Designing a minibinder against a DjlA N-terminal domain protein

The chemical problem at this site is to cover a helical surface where nonpolar side chains lie close to charged ones. Shielding the former from water is favorable, while burying the latter without a partner is costly. The target is a bacterial co-chaperone DjlA N-terminal domain-containing protein, and the binder is a 67-residue minibinder that meets it with two helices. All structures and binding effects here are inferred by computation, not observed.

Target sequence: MIWLSSSTLARLRDQLLERGAPPSMLAPAADTDDAYLDVLERDIGPLCEAMFLMMSADGDVATAEREVLRGAVRNLSHDSIRTVQIDALLERAKARVDRDGMKIRLDSVASELRADPARSEVAFVLAAAIAFADNLIADEENETLNTLAELLEISEDRANSLLDQLDEDMKQHPDRGTHDAAGA

Starting binder: QFLFFFAKNKKEFFYGLIYLLEDFLEKYREKKKKGGESDEEIFEVLFKVFLEILADFLRFFRERRRQ

Structure prediction before any mutation:
């Protein structure tokens, strides 16, 4: 059974479906797409680029593949995610990497994120999730995560604690949300 | 063709991560507007839940790839 059977995931799905699109994608309508994209980029841009850089370390993402993926995400979210706007952010991220190179962009994104420790830890665990998505964790992915933690000024102990917590949570059974069901 | 399959699966995972990120950020902003707790206290509670959901999503994605 591969569904979202966890009561925690079911609760998140239901909450997100009730809210429709994420609030950053509901920013006040602008007369131009660029004005809306500027607001969205301020909200999630550095986090999105950090995720893109981690994904790009494994290989390139083709434009045609983005279009196929767009439909699948809409169906999963019942159109609550605006994939067109997210694709535009990804195109902006790719253009920056093409212009400046991976190393420069990683340094720049991390510099922007580390001004806010909360955003830094969110970025780190999202990058870790991308690295863990493969069944085989390569030495390069470990090195990239270590470099990212250093650039974000996350201590080695904290970074390891976050990775351990994520790994432990992945091993737990889907009925982890039993306390939530009992509490409802 | 095989490379496109892996890229498609990673793209679906990536959009799922963005979805979870946007939900986390919205809840964080809403809690901060209410006040009564420090930003650190609000983050700690919401981040713990975020990690649990992220782990479940990652596990579901890895199960799909094995099939």
């Amino acid at each position: 059974m591969i569904w979202l059977s966890s009561s925690t995931l079911a609760r998140l799905r239901d909450q997100l479906l009730e809210r429709g699109a994420p609030p950053s994608m509901l920013a006040p309508a602008a007369d131009t797409d660029d004005a809306y994209l500027d607001v969205l980029e301020r909200d999630i841009g550095p986090l999105c680029e950090a995720m893109f850089l981690m994904m790009s370390a494994d290989g390139d993402v083709a434009t045609a593949e983005r279009e196929v993926l767009r439909g699948a995400v809409r169906n999963l979210s019942h159109d609550s995610i605006r994939t067109v706007q997210i694709d535009a952010l990804l195109e902006r991220a790719k253009a920056r990497v093409d212009r400046d190179g991976m190393k420069i962009r990683l340094d720049s994104v991390a510099s922007e994120l580390r001004a806010d420790p909360a955003r830094s830890e969110v970025a780190f665990v999202l990058a870790a999730a991308i690295a863990f998505a493969d069944n085989l964790i390569a030495d390069e992915e470990n090195e990239t995560l270590n470099t990212l933690a250093e650039l974000l000024e996350i201590s080695e102990d904290r970074a390891n604690s976050l990775l351990d917590q994520l790994d432990e949570d992945m091993k737990q059974h889907p009925d982890r949300g039993t306390h939530d069901a009992a509490g409802a | 063709q095989f490379l496109f399959f892996f890229a498609k699966n990673k793209k679906e995972f990536f959009y799922g991560l963005i979805y979870l990120l946007e939900d986390f950020l919205e809840k964080y902003r809403e809690k901060k507007k209410k006040g009564g707790e420090s930003d650190e206290e609000i983050f700690e509670v919401l981040f713990k839940v975020f990690l649990e959901i992220l782990a479940d999503f990652l596990r579901f994605f890895r199960e799909r790839r094995r099939q």

Each design mutates the best design so far, and its mutations carry forward only if predicted binding improves.

The first design has glutamate in place of Arg29, a first-helix residue that only grazes the target's Asp43. According to the structural model, this increases binding, so Glu29 is kept. It makes no lasting contact itself, but the binder shifts, its Glu22 forming a salt bridge with the target's Arg82 and its Phe14 reaching the target's Ile130. The benefit seems to come indirectly, through the new seating.

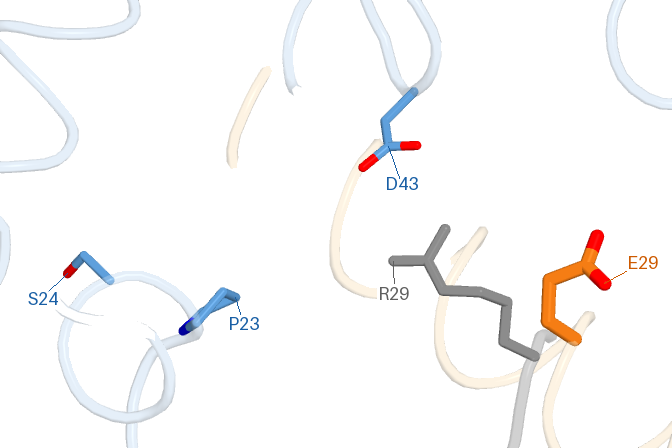
Glutamate (orange) in place of Arg29 (gray), with the target's Pro23, Ser24 and Asp43 in blue. Only one of the repeated predictions is pictured each time, with dashes for its possible hydrogen bonds; the discussion ignores those that don't recur across predictions.

Next comes alanine in place of Leu54, which rests on the target's Val125, Ala129 and Leu166 from the second helix. With this mutation, the binder is expected to bind less avidly, and leucine stays. Alanine just brushes Val125 and Leu166, so its methyl group probably leaves this nonpolar patch underfilled.

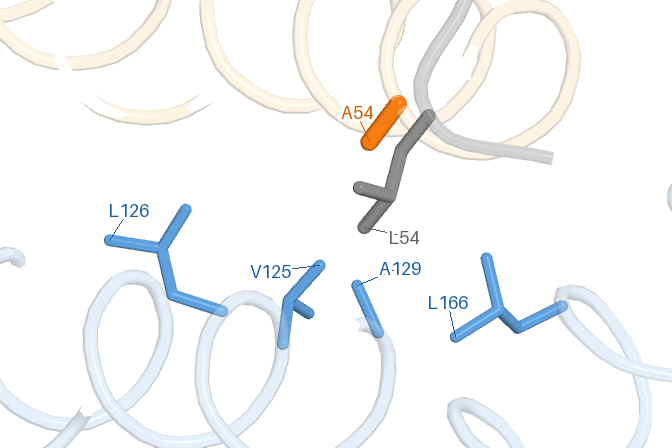
Alanine in place of Leu54, with the target's Val125, Leu126, Ala129 and Leu166.

Glycine in place of Leu51 is paired with alanine in place of Leu58. On the second helix, Leu51 touches the target's Val125, while Leu58 spans its Ala129, Phe132, Ala133, Leu166 and Met170. The complex is predicted to form far less readily, and the pair is dropped. No reliable binding arrangement emerges. Lost nonpolar surface and glycine's tendency to loosen helices are both plausible causes.

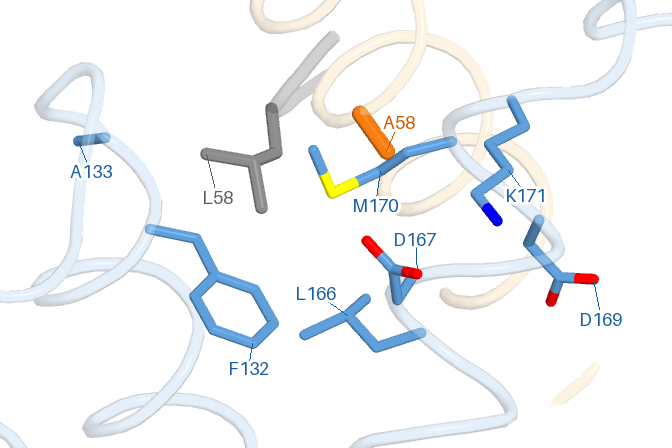
Alanine in place of Leu58, overlaid on the earlier pose, with the target's Phe132, Ala133, Leu166 and Met170.

Another design combines glutamate in place of Leu17 with methionine in place of Phe60. Leu17, on the first helix, lies against the target's Met51, Leu126 and Ile130, and Phe60, on the second, against its Leu4. Compared with the best design so far, the pair is predicted to reduce affinity sharply. The binder cannot be placed with confidence. A charge among nonpolar side chains is a plausible cause, though the effects of the two mutations cannot be separated.

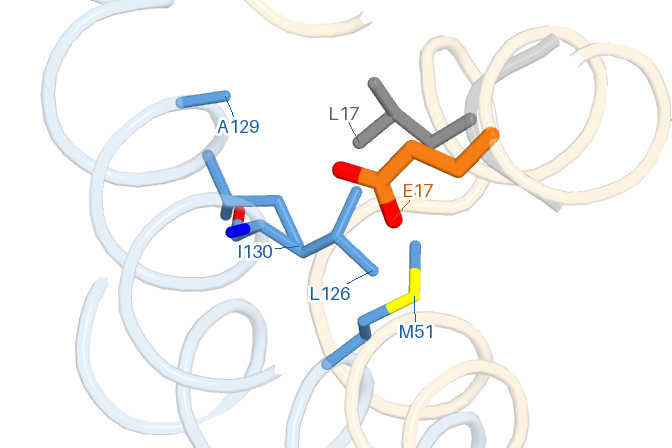
Glutamate in place of Leu17, overlaid on the earlier pose, with the target's Met51, Leu126, Ala129 and Ile130.

The first helix then takes phenylalanine in place of Ile18 and proline in place of Glu22. Ile18 contacts the target's Cys48, Met51 and Ile86, while Glu22 touches its Ile44 and pairs with its Arg82. According to the model, binding decreases greatly, and there is no trustworthy structure to inspect. Proline could break the helix, the larger ring could crowd its neighbors, or both.

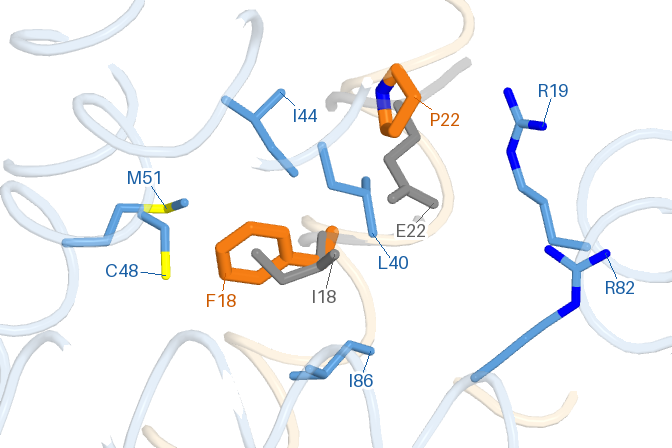
Phenylalanine in place of Ile18 and proline in place of Glu22, with the target's Ile44, Cys48, Met51, Arg82 and Ile86.

Valine in place of Phe2 comes with glutamate in place of Arg62. Phe2, in the opening loop, touches the target's Arg13 and Leu17. Arg62, on the second helix, hydrogen-bonds to the backbone of the target's Phe132 and leans on its Ala133. With both mutations, the binder is expected to bind far less avidly. It moves, Val2 skims the target's Asp134 and Asn135, and Glu62 finds no stable partner. The binder's Leu58 also leaves Phe132 and Ala133. Glutamate cannot donate arginine's hydrogen bond, which may loosen this end, but losing the Phe2 ring could matter too.

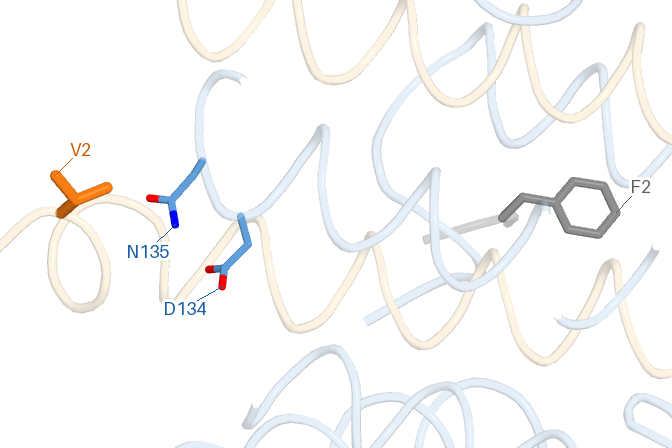
Valine in place of Phe2, with the old binder overlaid on the new pose, near the target's Asp134 and Asn135.

Leucine in place of Glu22 changes only the residue that meets the target's Ile44 and Arg82. It is predicted to roughly preserve affinity, so Glu22 stays. The binder shifts, and leucine keeps the Ile44 contact without the salt bridge, suggesting that this ion pair contributes little on balance.

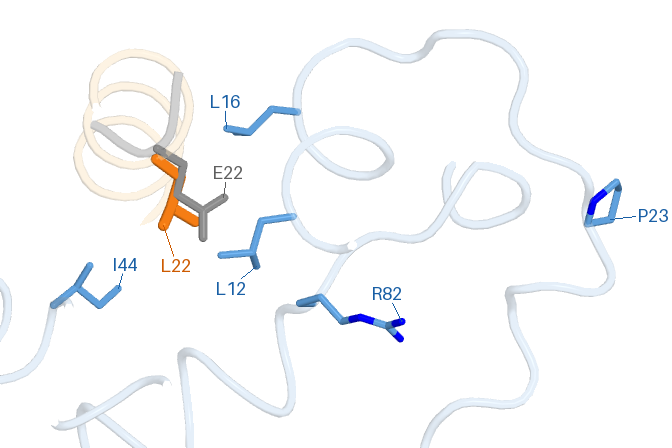
Leucine in place of Glu22, with the target's Leu12, Leu16, Ile44 and Arg82.

Now take asparagine in place of Phe43, a second-helix ring lying on the target's Ala118, Glu121 and Val122. The modelled complex forms much less readily. Asparagine holds no consistent contact, and the binder repositions, its Leu25 leaving the target's Arg119 and its Leu58 the target's Leu166. A small polar amide is probably no substitute for the ring's broad nonpolar face.

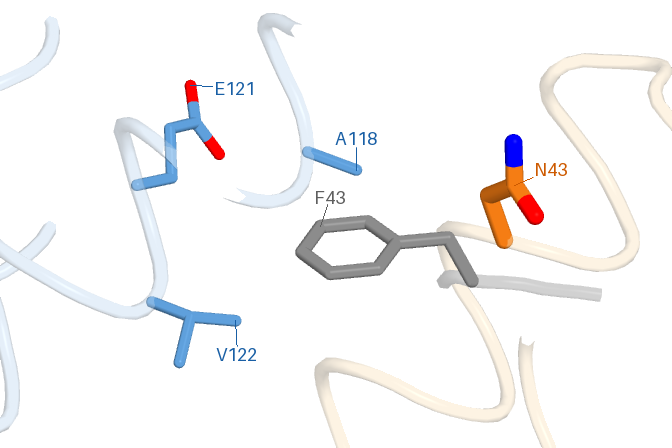
Asparagine in place of Phe43, with the target's Ala118, Glu121 and Val122.

Arginine in place of Glu63 reverses a charge late in the second helix, where glutamate has no regular partner on the target. According to the model, this decreases binding. Arginine only grazes the target's Pro174, while the binder shifts and its Phe14 loses the target's Ile130. The local contacts do not explain the result.

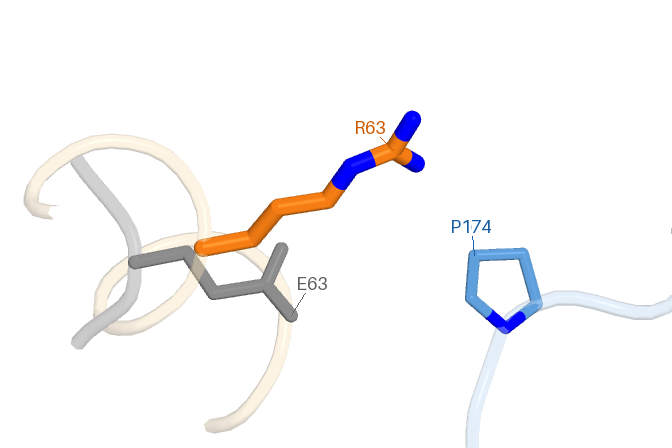
Arginine in place of Glu63, with the old binder overlaid on the new pose, near the target's Pro174.

Back on the first helix, a design has proline in place of Phe13, whose ring covers the target's Ala129, Ile130 and Ala133. With this mutation, the binder is expected to bind far less avidly, and no dependable complex is found. Proline removes the ring and lacks the backbone hydrogen that a helix uses for bonding, so both packing and local structure probably suffer.

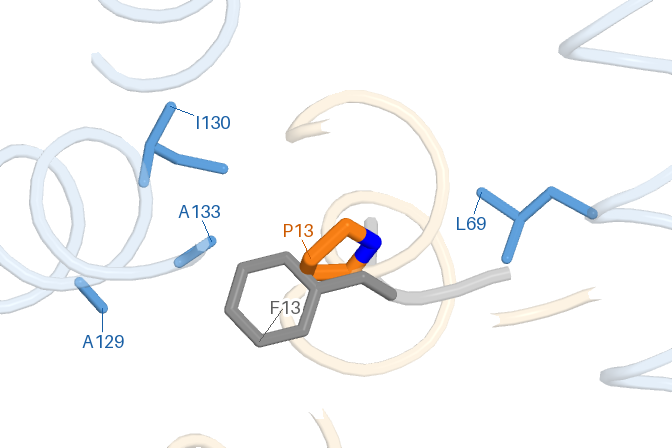
Proline in place of Phe13, with the target's Leu69, Ala129, Ile130 and Ala133.

The next design has aspartate in place of Lys11 and phenylalanine in place of Arg59. Lys11, early in the first helix, rests on the target's Glu67 and Val68, and Arg59, in the second, on its Met170. The complex is predicted to form less readily, and neither mutation is kept. Asp11 now meets the target's Ala64, and Phe59 its Leu4, His173 and Arg176. Repulsion between aspartate and Glu67 is one possibility, but either mutation could be responsible.

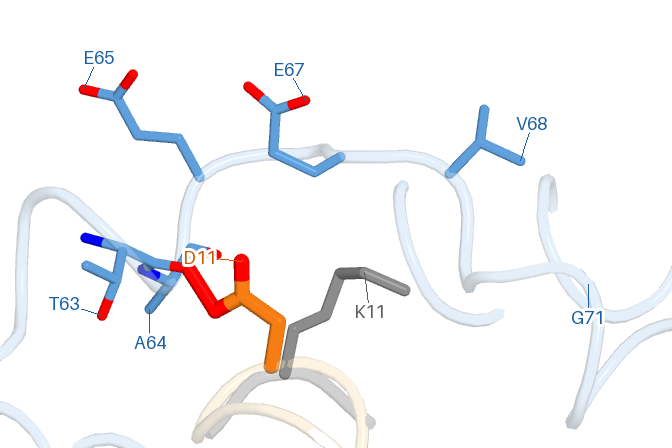
Aspartate in place of Lys11, with the target's Ala64, Glu65, Glu67 and Val68.

Glutamine in place of Glu22 puts a neutral side chain of similar shape where glutamate meets the target's Ile44 and Arg82. Compared with the best design so far, it is predicted to leave affinity about the same, and Glu22 stays. Glutamine holds on to Ile44 and gives up the salt bridge, just as leucine does. The charge here appears dispensable, perhaps because water competes well for both partners.

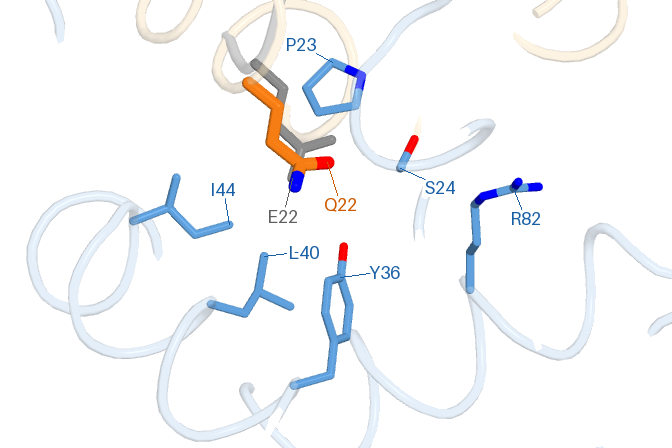
Glutamine in place of Glu22, with the target's Leu40, Ile44 and Arg82.

Valine in place of Ile18 is combined with tyrosine in place of Leu58. Ile18 sits against the target's Cys48, Met51 and Ile86, and Leu58 among its Ala129, Phe132, Ala133, Leu166 and Met170. According to the model, the pair decreases binding greatly. The binder shifts, and the shorter valine no longer reaches Met51. Tyrosine keeps only Phe132 and Met170, and it hydrogen-bonds to the Phe132 backbone while the binder's Arg62 loses its bond there. Too little bulk at one position, too much at the other, or both may spoil the fit.

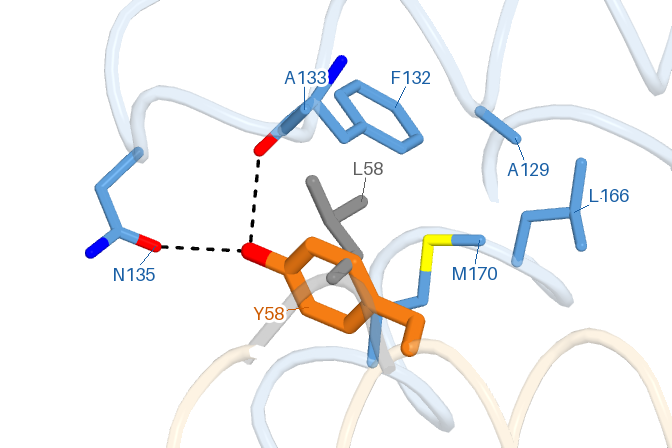
Tyrosine in place of Leu58, with the target's Ala129, Phe132, Ala133, Leu166 and Met170.

Tyrosine in place of Phe47 adds a hydroxyl to a second-helix ring that lies among the target's Glu121, Val122, Val125 and Leu162. The binder is expected to bind much less avidly. Tyrosine keeps these neighbors and hydrogen-bonds to both the side chain and the backbone of Glu121, while the binder's Phe50 loses Val125 and its Leu25 loses the target's Arg119. The new bonds may not repay the cost of taking the hydroxyl out of water and making room for it, though the contacts alone hardly account for so large a drop.

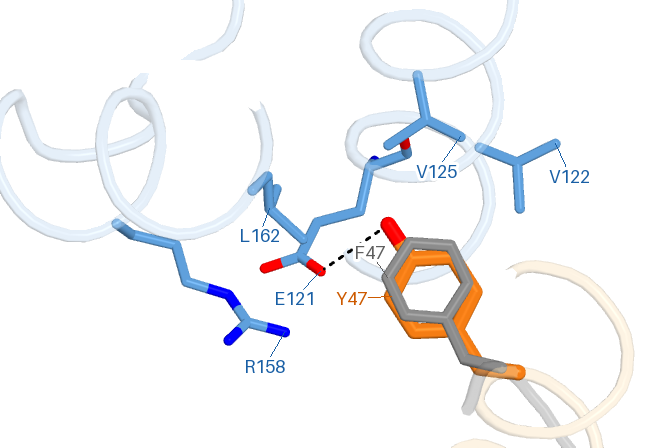
Tyrosine in place of Phe47, with the target's Glu121, Val122, Val125, Arg158 and Leu162.

The second helix then takes arginine in place of both Glu52 and Phe60. Glu52 skims the target's Arg11 and Asp169, and Phe60 touches its Leu4. The modelled complex forms more readily, so both arginines join Glu29 in the best design so far. Arg52 only brushes Asp169, and Arg60 has no lasting partner. A better charge match near Asp169 or a more polar helix surface might help, but no new contact explains the gain, and neither mutation can be credited alone.

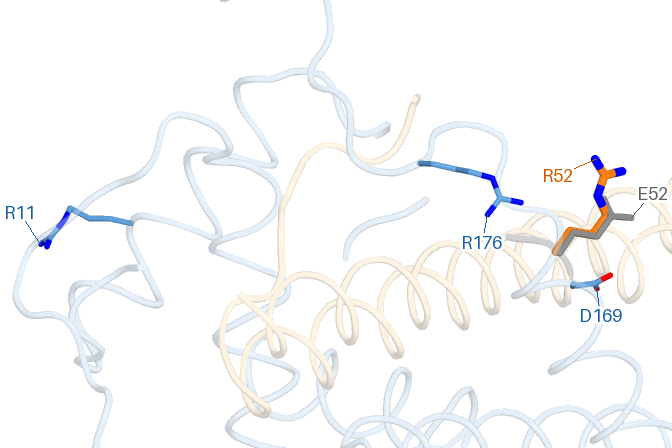
Arginine in place of Glu52, with the target's Arg11, Asp169 and Arg176.

On this background comes glycine in place of Lys11, which here only grazes the target's Asp87. The mutation is predicted to enhance affinity and is carried forward. Glycine lies lightly against the target's Glu67, Val68 and Gly71, and the binder's Glu12, Phe14 and Tyr15 gain contacts with the target's Arg74, Val68 and Gly71, respectively. Some contacts go, including the hydrogen bond from Tyr15 to Asp87. Having no side chain may let this end of the helix settle closer, which aspartate would not allow in the same way.

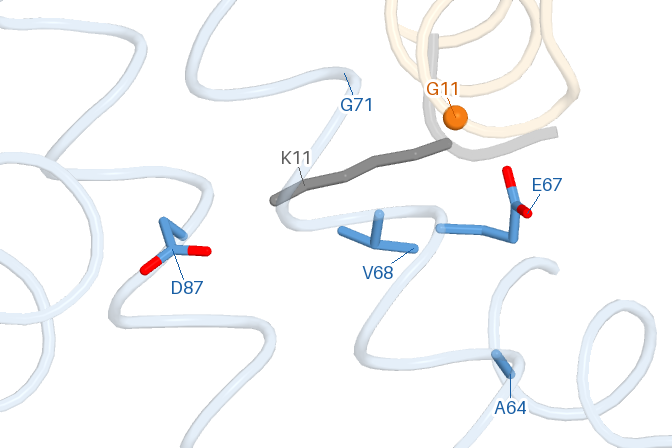
Glycine in place of Lys11, with the target's Glu67, Val68, Gly71 and Asp87.

Another design has valine in place of Leu25, a first-helix residue leaning on the target's Arg119. According to the model, binding is essentially unaffected, so leucine stays. Valine makes only faint contact with the target's Ile44, which the binder's Glu22 now also touches. The Arg119 contact seems either minor or easily made up for.

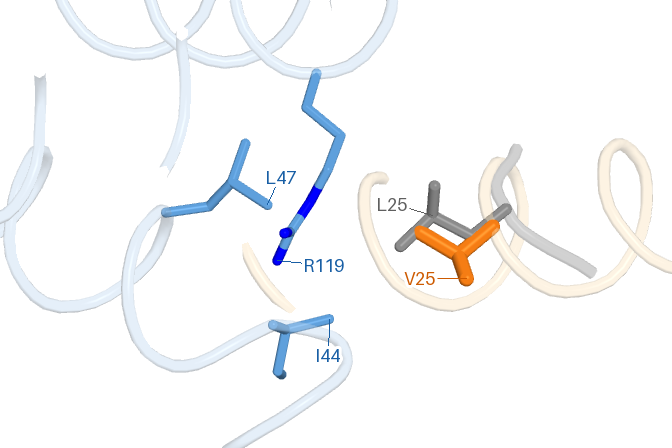
Valine in place of Leu25, with the target's Ile44, Leu47 and Arg119.

The best design overall has glycine in place of Lys11, glutamate in place of Arg29, and arginine in place of both Glu52 and Phe60. It is predicted to bind far better than the starting binder, and its interface is modelled with confidence.

Final binder: QFLFFFAKNKGEFFYGLIYLLEDFLEKYEEKKKKGGESDEEIFEVLFKVFLRILADFLRRFRERRRQ

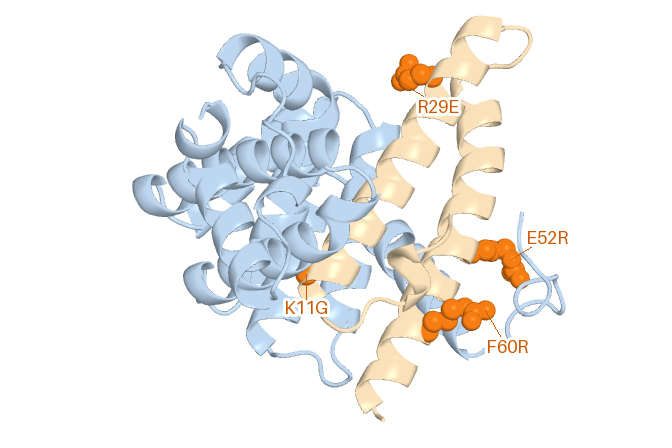
The whole final complex, with the target in pale blue, the binder in pale orange and the side chains that differ from the start as orange spheres.

The predictions favor a continuous nonpolar face across both binder helices. On the first, Phe13, Phe14, Leu17 and Ile18 together cover the target's Cys48, Met51, Ile86, Leu126, Ala129 and Ile130. On the second, Phe43, Phe47, Phe50, Leu51, Leu54 and Leu58 follow the target helix from Ala118 to Ala133. Single mutations support phenylalanine at binder positions 43 and 47 and a full-sized leucine at 54. Phe13 is compared only with proline, the case for 17, 18, 51 and 58 rests on paired mutations, and that for 14 and 50 on contacts alone.

At the rim, the favored design keeps basic side chains near the target's Phe132 and Asp134, with the binder's Arg62 bonding to the backbone of the former and its Lys10 and Arg65 pairing with the latter. The predictions also prefer glycine at binder position 11, glutamate at 29 and 63, and the arginine pair at 52 and 60, while 22 accepts leucine or glutamine and 25 accepts valine. They argue against proline in the first helix, against shrinking the central nonpolar side chains, and against putting charged or polar groups into that face, even a hydroxyl that finds hydrogen bonds.